The target is a DUF3850 domain-containing protein from Bacillota.

Target sequence: MISVKGDDFKMAEHTRHKLKIKEDFANAIITGDKNFEIRKNDRGFQRGDLIEFVVVDDKGVAHHHEIDEYIYKINYVMNGYGLKNGYVVFGIEDVFK

Starting nanobody (both chains are numbered sequentially): QVQLVETGGGSVQAGDSLTLSCAASERDPNYLRIGWYRQVPGKEREPVAALFVLRGRTNYADSVEGRFTISRDNAKNTMYLRMSSLKPEDTAVYYCAAKVYEGGDGPNLYWGQGTQVTVSS

All structures and binding outcomes here are computed predictions, not measurements.

## Round 1

The nanobody mutations L32D+R55L+G106L are predicted to impair binding severely. In the starting design, L32 in CDR1 lies against target D68 and E69, R55 in CDR2 forms salt bridges with target E66 and E69, and G106 in CDR3 makes little contact. The variant has no reliable pose. Adding a negative charge and removing a positive one beside an acidic patch is a plausible cause, but no mutation is tested alone. The starting design remains the incumbent, the best so far.

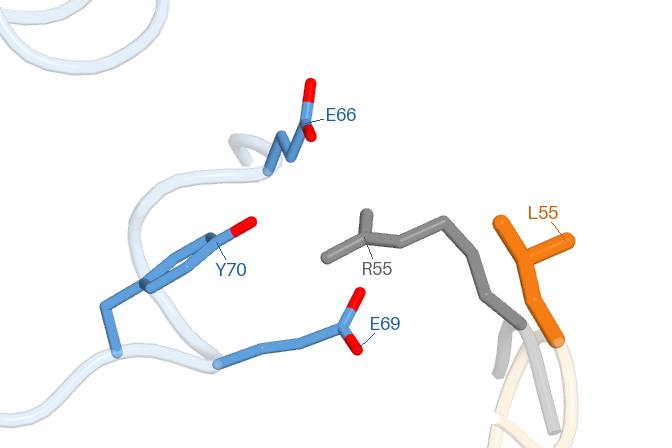
R55L, overlaid on the earlier pose near target E66, E69 and Y70, with the old side chain gray, the new one orange and target residues blue. Each close-up shows one of several predicted models, with close polar atoms joined by dashes; the text follows the consensus of the predictions, so the two can differ.

## Round 2

P107D gives a poorer predicted binder and is discarded. The CDR3 proline rests on target D68 while its backbone hydrogen-bonds to target K18. With aspartate, the nanobody cannot be placed with confidence. Repulsion from D68 or a looser loop could be responsible.

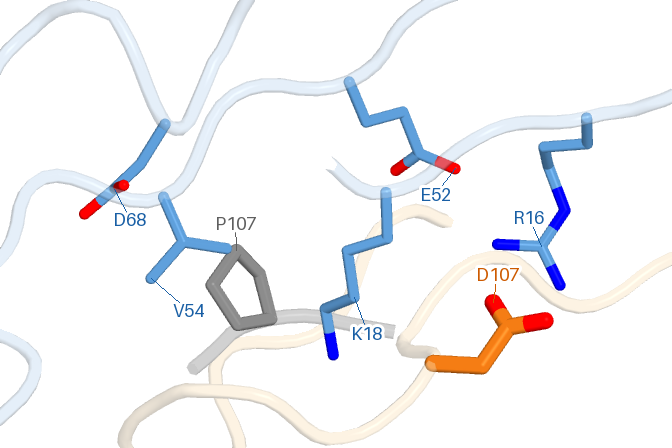
P107D, overlaid on the earlier pose near target R16, K18, E52, V54 and D68.

## Round 3

Y101W+N108D, both in CDR3, is predicted to improve binding. The tyrosine touches target H64 and D68, and the larger tryptophan extends that coverage to A62 and H63. At position 108, a hydrogen bond to target K18 becomes salt bridges with K5 and K18. Broader packing and complementary charge may both contribute, and the pair enters the incumbent.

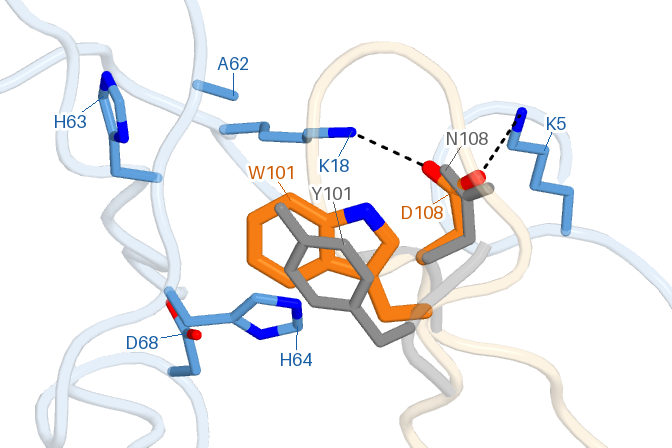
Y101W+N108D, with the old binder overlaid on the new pose, near target K5, K18, A62, H63, H64 and D68.

## Round 4

With R33F+L54R+W101T, predicted binding is reduced. R33 in CDR1 and L54 in CDR2 both hydrogen-bond to target E69 in the incumbent. The variant adopts a different pose, with F33 against target H64 and H65 and R54 bonded to target Y70. T101 makes no lasting contact where tryptophan covered a broad patch. Several anchors vanish together, so the blame cannot be divided, and the incumbent stays.

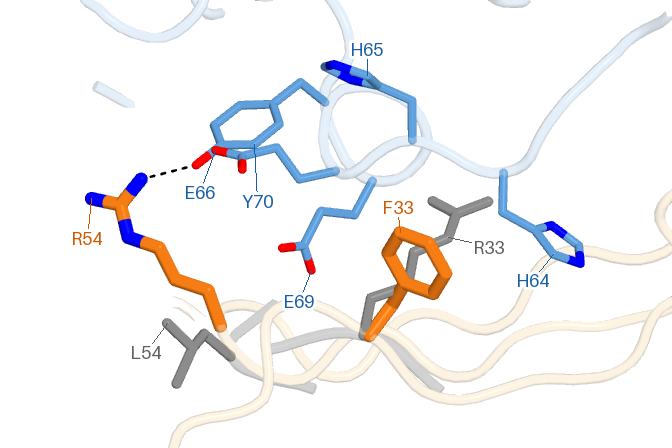
R33F+L54R, with the old binder overlaid on the new pose, near target H64, H65, E66, E69 and Y70.

## Round 5

R33W+L54H+R55K is expected to reduce affinity sharply and is set aside. W33 lies against target E69 and I71 but lacks arginine's hydrogen bond to the E69 backbone. H54 only grazes E69, and K55 keeps the salt bridge to target E66 but not to E69. The pose moves, and the nanobody's D108 exchanges target K18 for R16. A weaker hold around E69 may explain the loss.

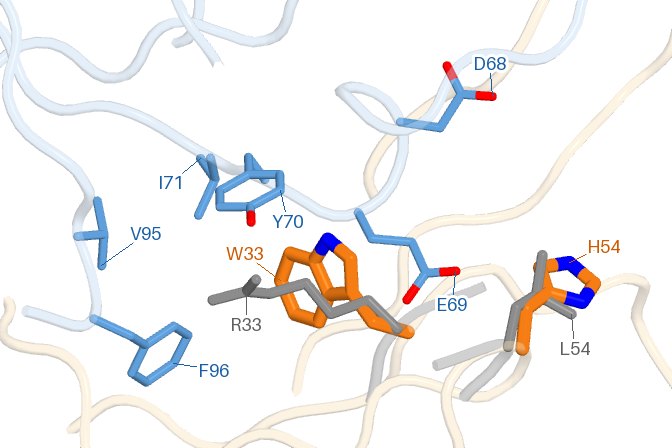
R33W+L54H near target D68, E69, Y70, I71, V95 and F96.

## Round 6

L32V alone is predicted to be helpful. In the incumbent, leucine only brushes target D68 and E69, whereas valine sits against both and against H64. The neighbouring nanobody residue R33 also gains packing with E69. The shorter side chain seems to let CDR1 settle closer, and V32 is carried forward.

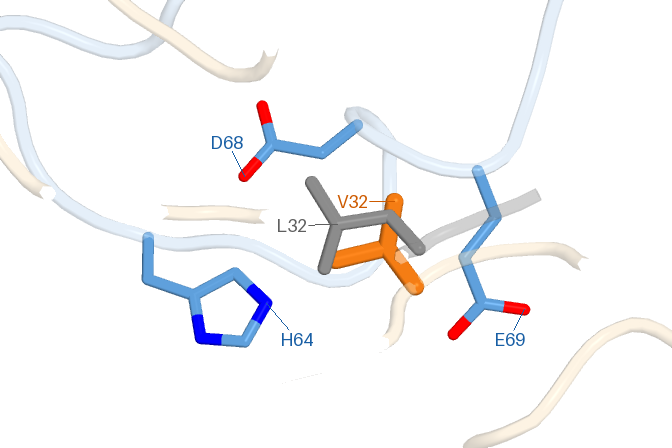
L32V near target H64, D68 and E69.

## Round 7

After R55K+G104A, predicted binding is essentially unchanged. Despite a shift in pose, lysine reproduces arginine's packing and salt bridge with target E66. Alanine at CDR3 position 104 skims target A62 as glycine does. Either positive side chain appears to serve at 55, which suggests that the other mutations matter more in round 5. The incumbent is kept.

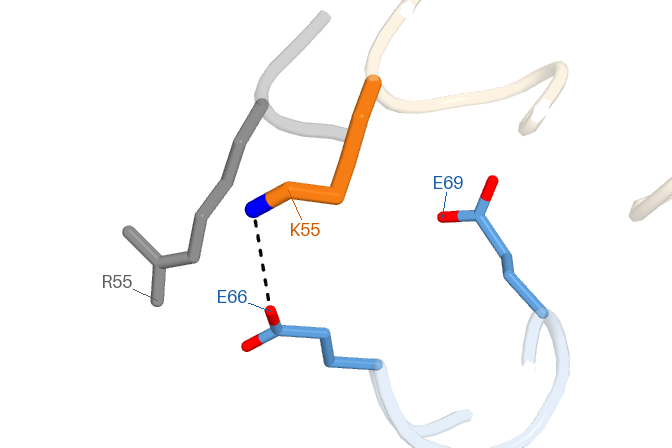
R55K near target E66 and E69.

## Round 8

The CDR3 combination G106P+D108A+Y110F is predicted to be very harmful. G106 has only glancing contact with target V54 and A62, while D108 and Y110 both meet target K5, the aspartate through a salt bridge. No dependable pose emerges for the variant, which is dropped. Alanine removes the charge pair and proline may forbid a bend that glycine allows, but the effects cannot be separated.

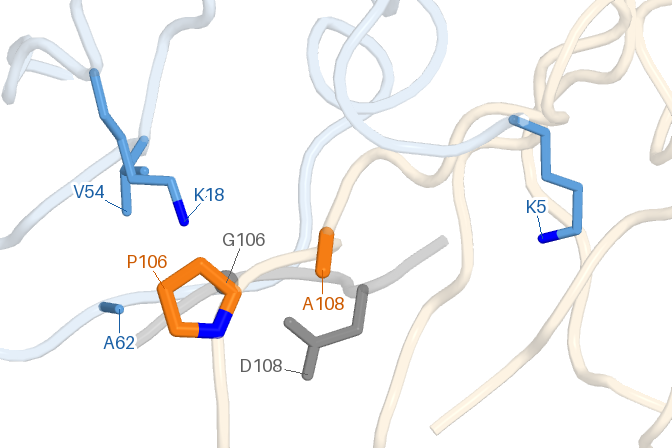
G106P+D108A near target K5, K18, V54 and A62.

## Round 9

R33H+D108Y is predicted to impair binding, so the incumbent stands. Histidine preserves the hydrogen bond to the target E69 backbone but loses the salt bridge that R33 now makes with target D8. Y108 gives up the salt bridge to target K5 and hardly reaches K18 and E52. Losing these charge pairs probably outweighs a new one between nanobody R55 and target E69.

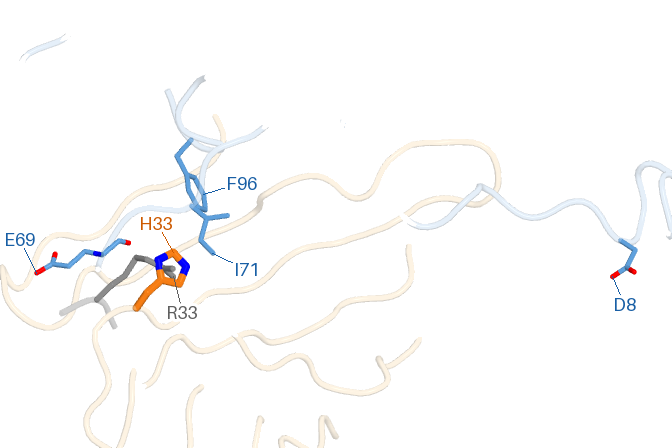
R33H near target D8, E69, I71 and F96.

## Round 10

R33Y on its own makes a much poorer predicted binder and is not kept. Tyrosine hydrogen-bonds to target E52 and touches I71, but abandons D8 and the E69 backbone. As the pose shifts, nanobody V53 and L54 also lose their backbone hydrogen bonds to E69, although new bonds form elsewhere. This single mutation isolates the value of R33, whose long, positive side chain probably helps align the neighbouring CDR2 on an acidic surface.

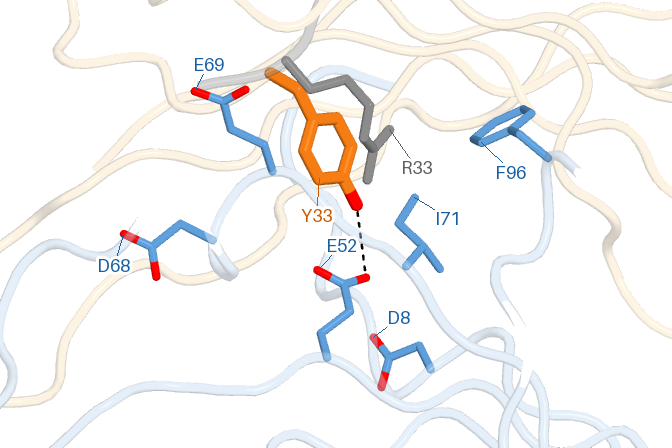
R33Y near target D8, E52, D68, E69, I71 and F96.

## Round 11

Predicted binding is greatly reduced by L109T, which is discarded. In the incumbent, this CDR3 leucine lies against target D7 and D8, with a backbone hydrogen bond to G6. Threonine instead bonds to target E52. Nanobody R33 and R55 gain salt bridges, but F52 leaves target Y70 and V53 loses its bond to E69. Extra polar contacts apparently cannot replace the fit of a larger hydrophobic side chain.

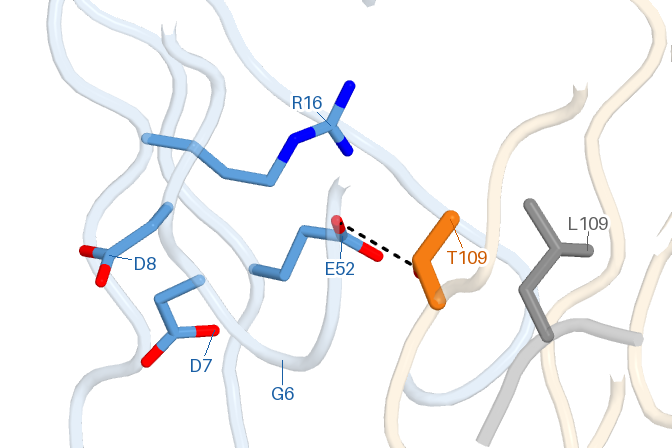
L109T near target G6, D7, D8, R16 and E52.

## Round 12

A50I+D105F+Y110W is expected to reduce affinity substantially. I50 in CDR2 meets target F96 just as alanine does. In CDR3, F105 engages target K18 and K20 where aspartate makes little contact, and W110 adds target V4 to the existing K5 contact. Yet nanobody R33 releases target E69, and F52 releases Y70. The added bulk may win peripheral contacts at the expense of central ones, and the incumbent is retained.

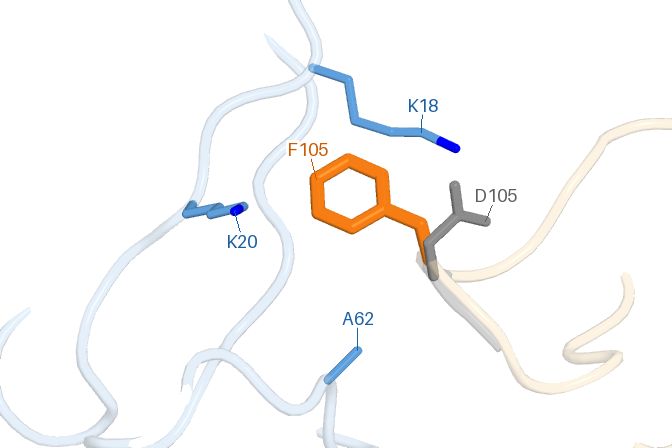
D105F near target K18, K20 and A62.

## Round 13

F52Y in CDR2 is predicted to be harmless, but offers no clear gain and is not adopted. Both rings lie against target E69 and Y70. Tyrosine loses the contact with target F96, while nanobody framework residue R45 gains one with M11. The added hydroxyl makes no hydrogen bond to the target, consistent with the neutral result.

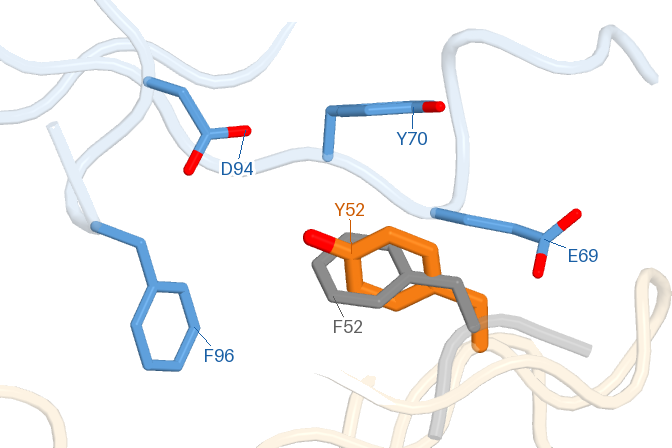
F52Y near target E69, Y70, D94 and F96.

## Round 14

R33L+Y110R yields a poorer predicted binder, leaving the incumbent in place. Leucine touches target E69 and I71 but can supply neither arginine's salt bridge nor its side-chain hydrogen bond. R110 finds no stable partner, perhaps because target K5, which the tyrosine touches, is also positive. The pose shifts, and nanobody R55 moves from target E66 to E69 and Y70.

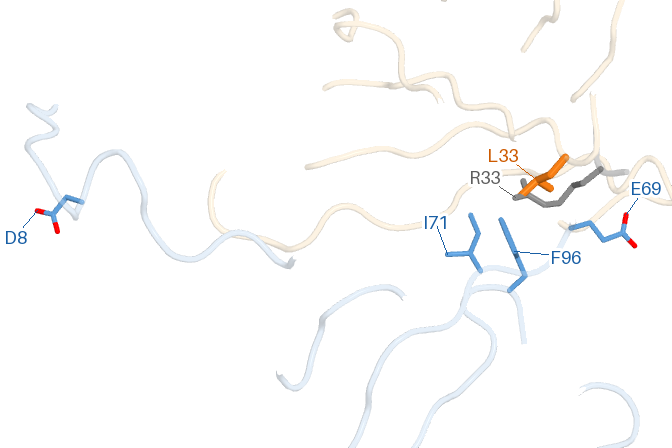
R33L near target D8, E69, I71 and F96.

## Round 15

F52R+N59T+P107A is expected to enhance affinity. R52 keeps the packing against target E69 and Y70 and adds a hydrogen bond to Y70, bringing positive charge to an acidic region. T59 in CDR2 still touches target F96, though asparagine's bond to its backbone is lost. A107 trades proline's contact with target D68 for a backbone hydrogen bond to K18, and nanobody W101 gains a bond to target H64.

No single mutation can be credited, and all three join the incumbent. Proline is evidently dispensable at 107, making charge the likelier problem in round 2.

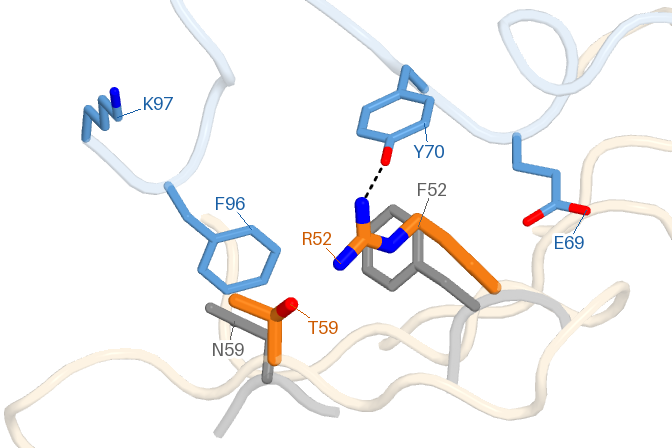
F52R+N59T near target E69, Y70, F96 and K97.

## Round 16

R52Y+L109K is predicted to impair binding heavily and is not carried forward. Y52 retains the packing against target E69 and Y70 but loses the hydrogen bond. L109, which now lies against target R16, E52 and I71, becomes a lysine touching only I71. Since tyrosine at 52 is tolerated in round 13 and losing leucine is costly in round 11, L109K is the stronger suspect, possibly through repulsion from R16.

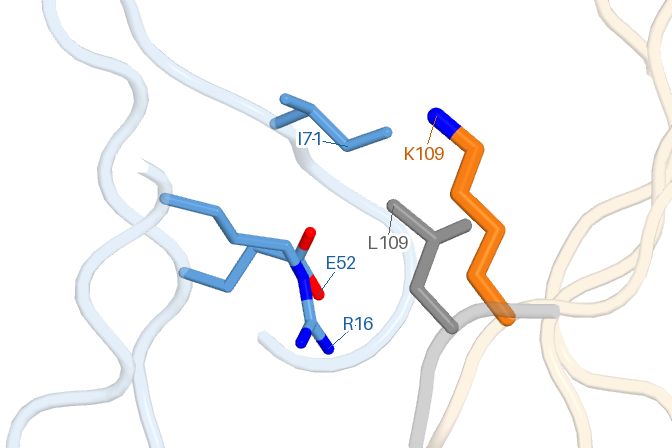
L109K near target R16, E52 and I71.

## Round 17

With V32H+R33Y, predicted binding is reduced. Valine touches target D68, and histidine adds a hydrogen bond to it and a contact with H64. Y33 keeps the packing against target E69 and I71 but loses the bond to the E69 backbone. The pose moves, and nanobody W101 loses its bond to target H64. Given round 10, removing R33 is the probable cause, and the incumbent stays.

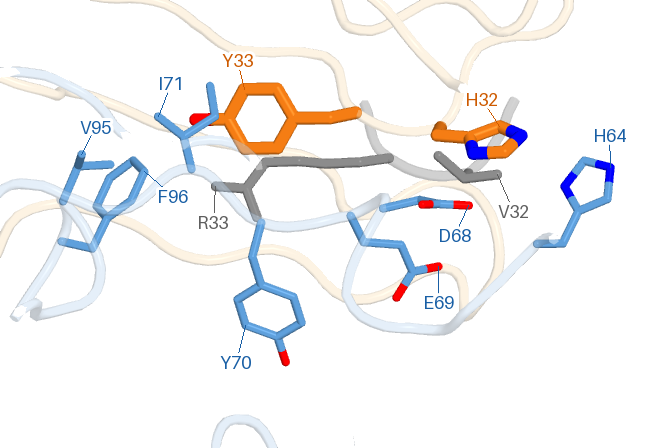
V32H+R33Y near target H64, D68, E69, Y70, I71, V95 and F96.

## What the target wants

The best design overall comes from round 15 and carries L32V+F52R+N59T+Y101W+P107A+N108D. It is a much better predicted binder than the starting nanobody, with a confidently modelled interface.

Final sequence: QVQLVETGGGSVQAGDSLTLSCAASERDPNYVRIGWYRQVPGKEREPVAALRVLRGRTTYADSVEGRFTISRDNAKNTMYLRMSSLKPEDTAVYYCAAKVWEGGDGADLYWGQGTQVTVSS

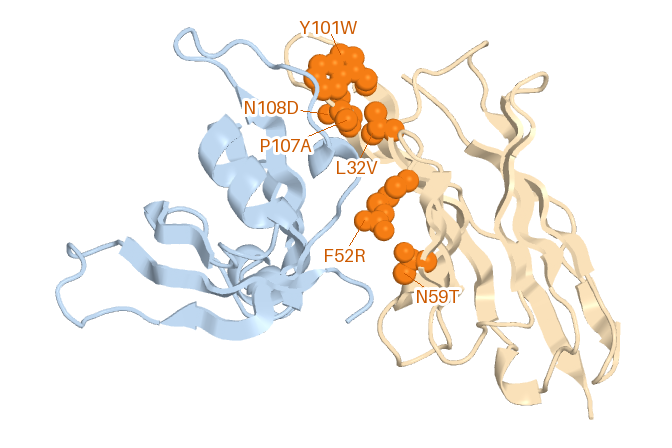
The final complex, with the target pale blue, the binder pale orange and the side chains that differ from the start as orange spheres.

The predictions favor positive, hydrogen-bonding side chains facing the target's acidic stretch from E66 to E69 and the adjacent Y70. These are arginine at nanobody position 33, arginine or lysine at 55, and arginine at 52, where aromatic rings are also tolerated. Nanobody K99 pairs with target E52 and bonds to the D68 and Y70 backbones, though it is never varied.

Around these polar contacts, the predictions favor a compact valine at 32, tryptophan at 101 across target A62 to H64, and leucine at 109 against target R16, E52 and I71. Aspartate at 108 suits the target's lysines, with K18 its final partner, while P47, A50 and T59 of the nanobody meet target F96. Single mutations support the choices at 32, 33 and 109, whereas those at 101 and 108 rest on combinations.

The predictions argue against replacing R33, putting polar residues at 109, placing acids near target D68, and adding peripheral bulk that costs the contacts with target E69 and Y70.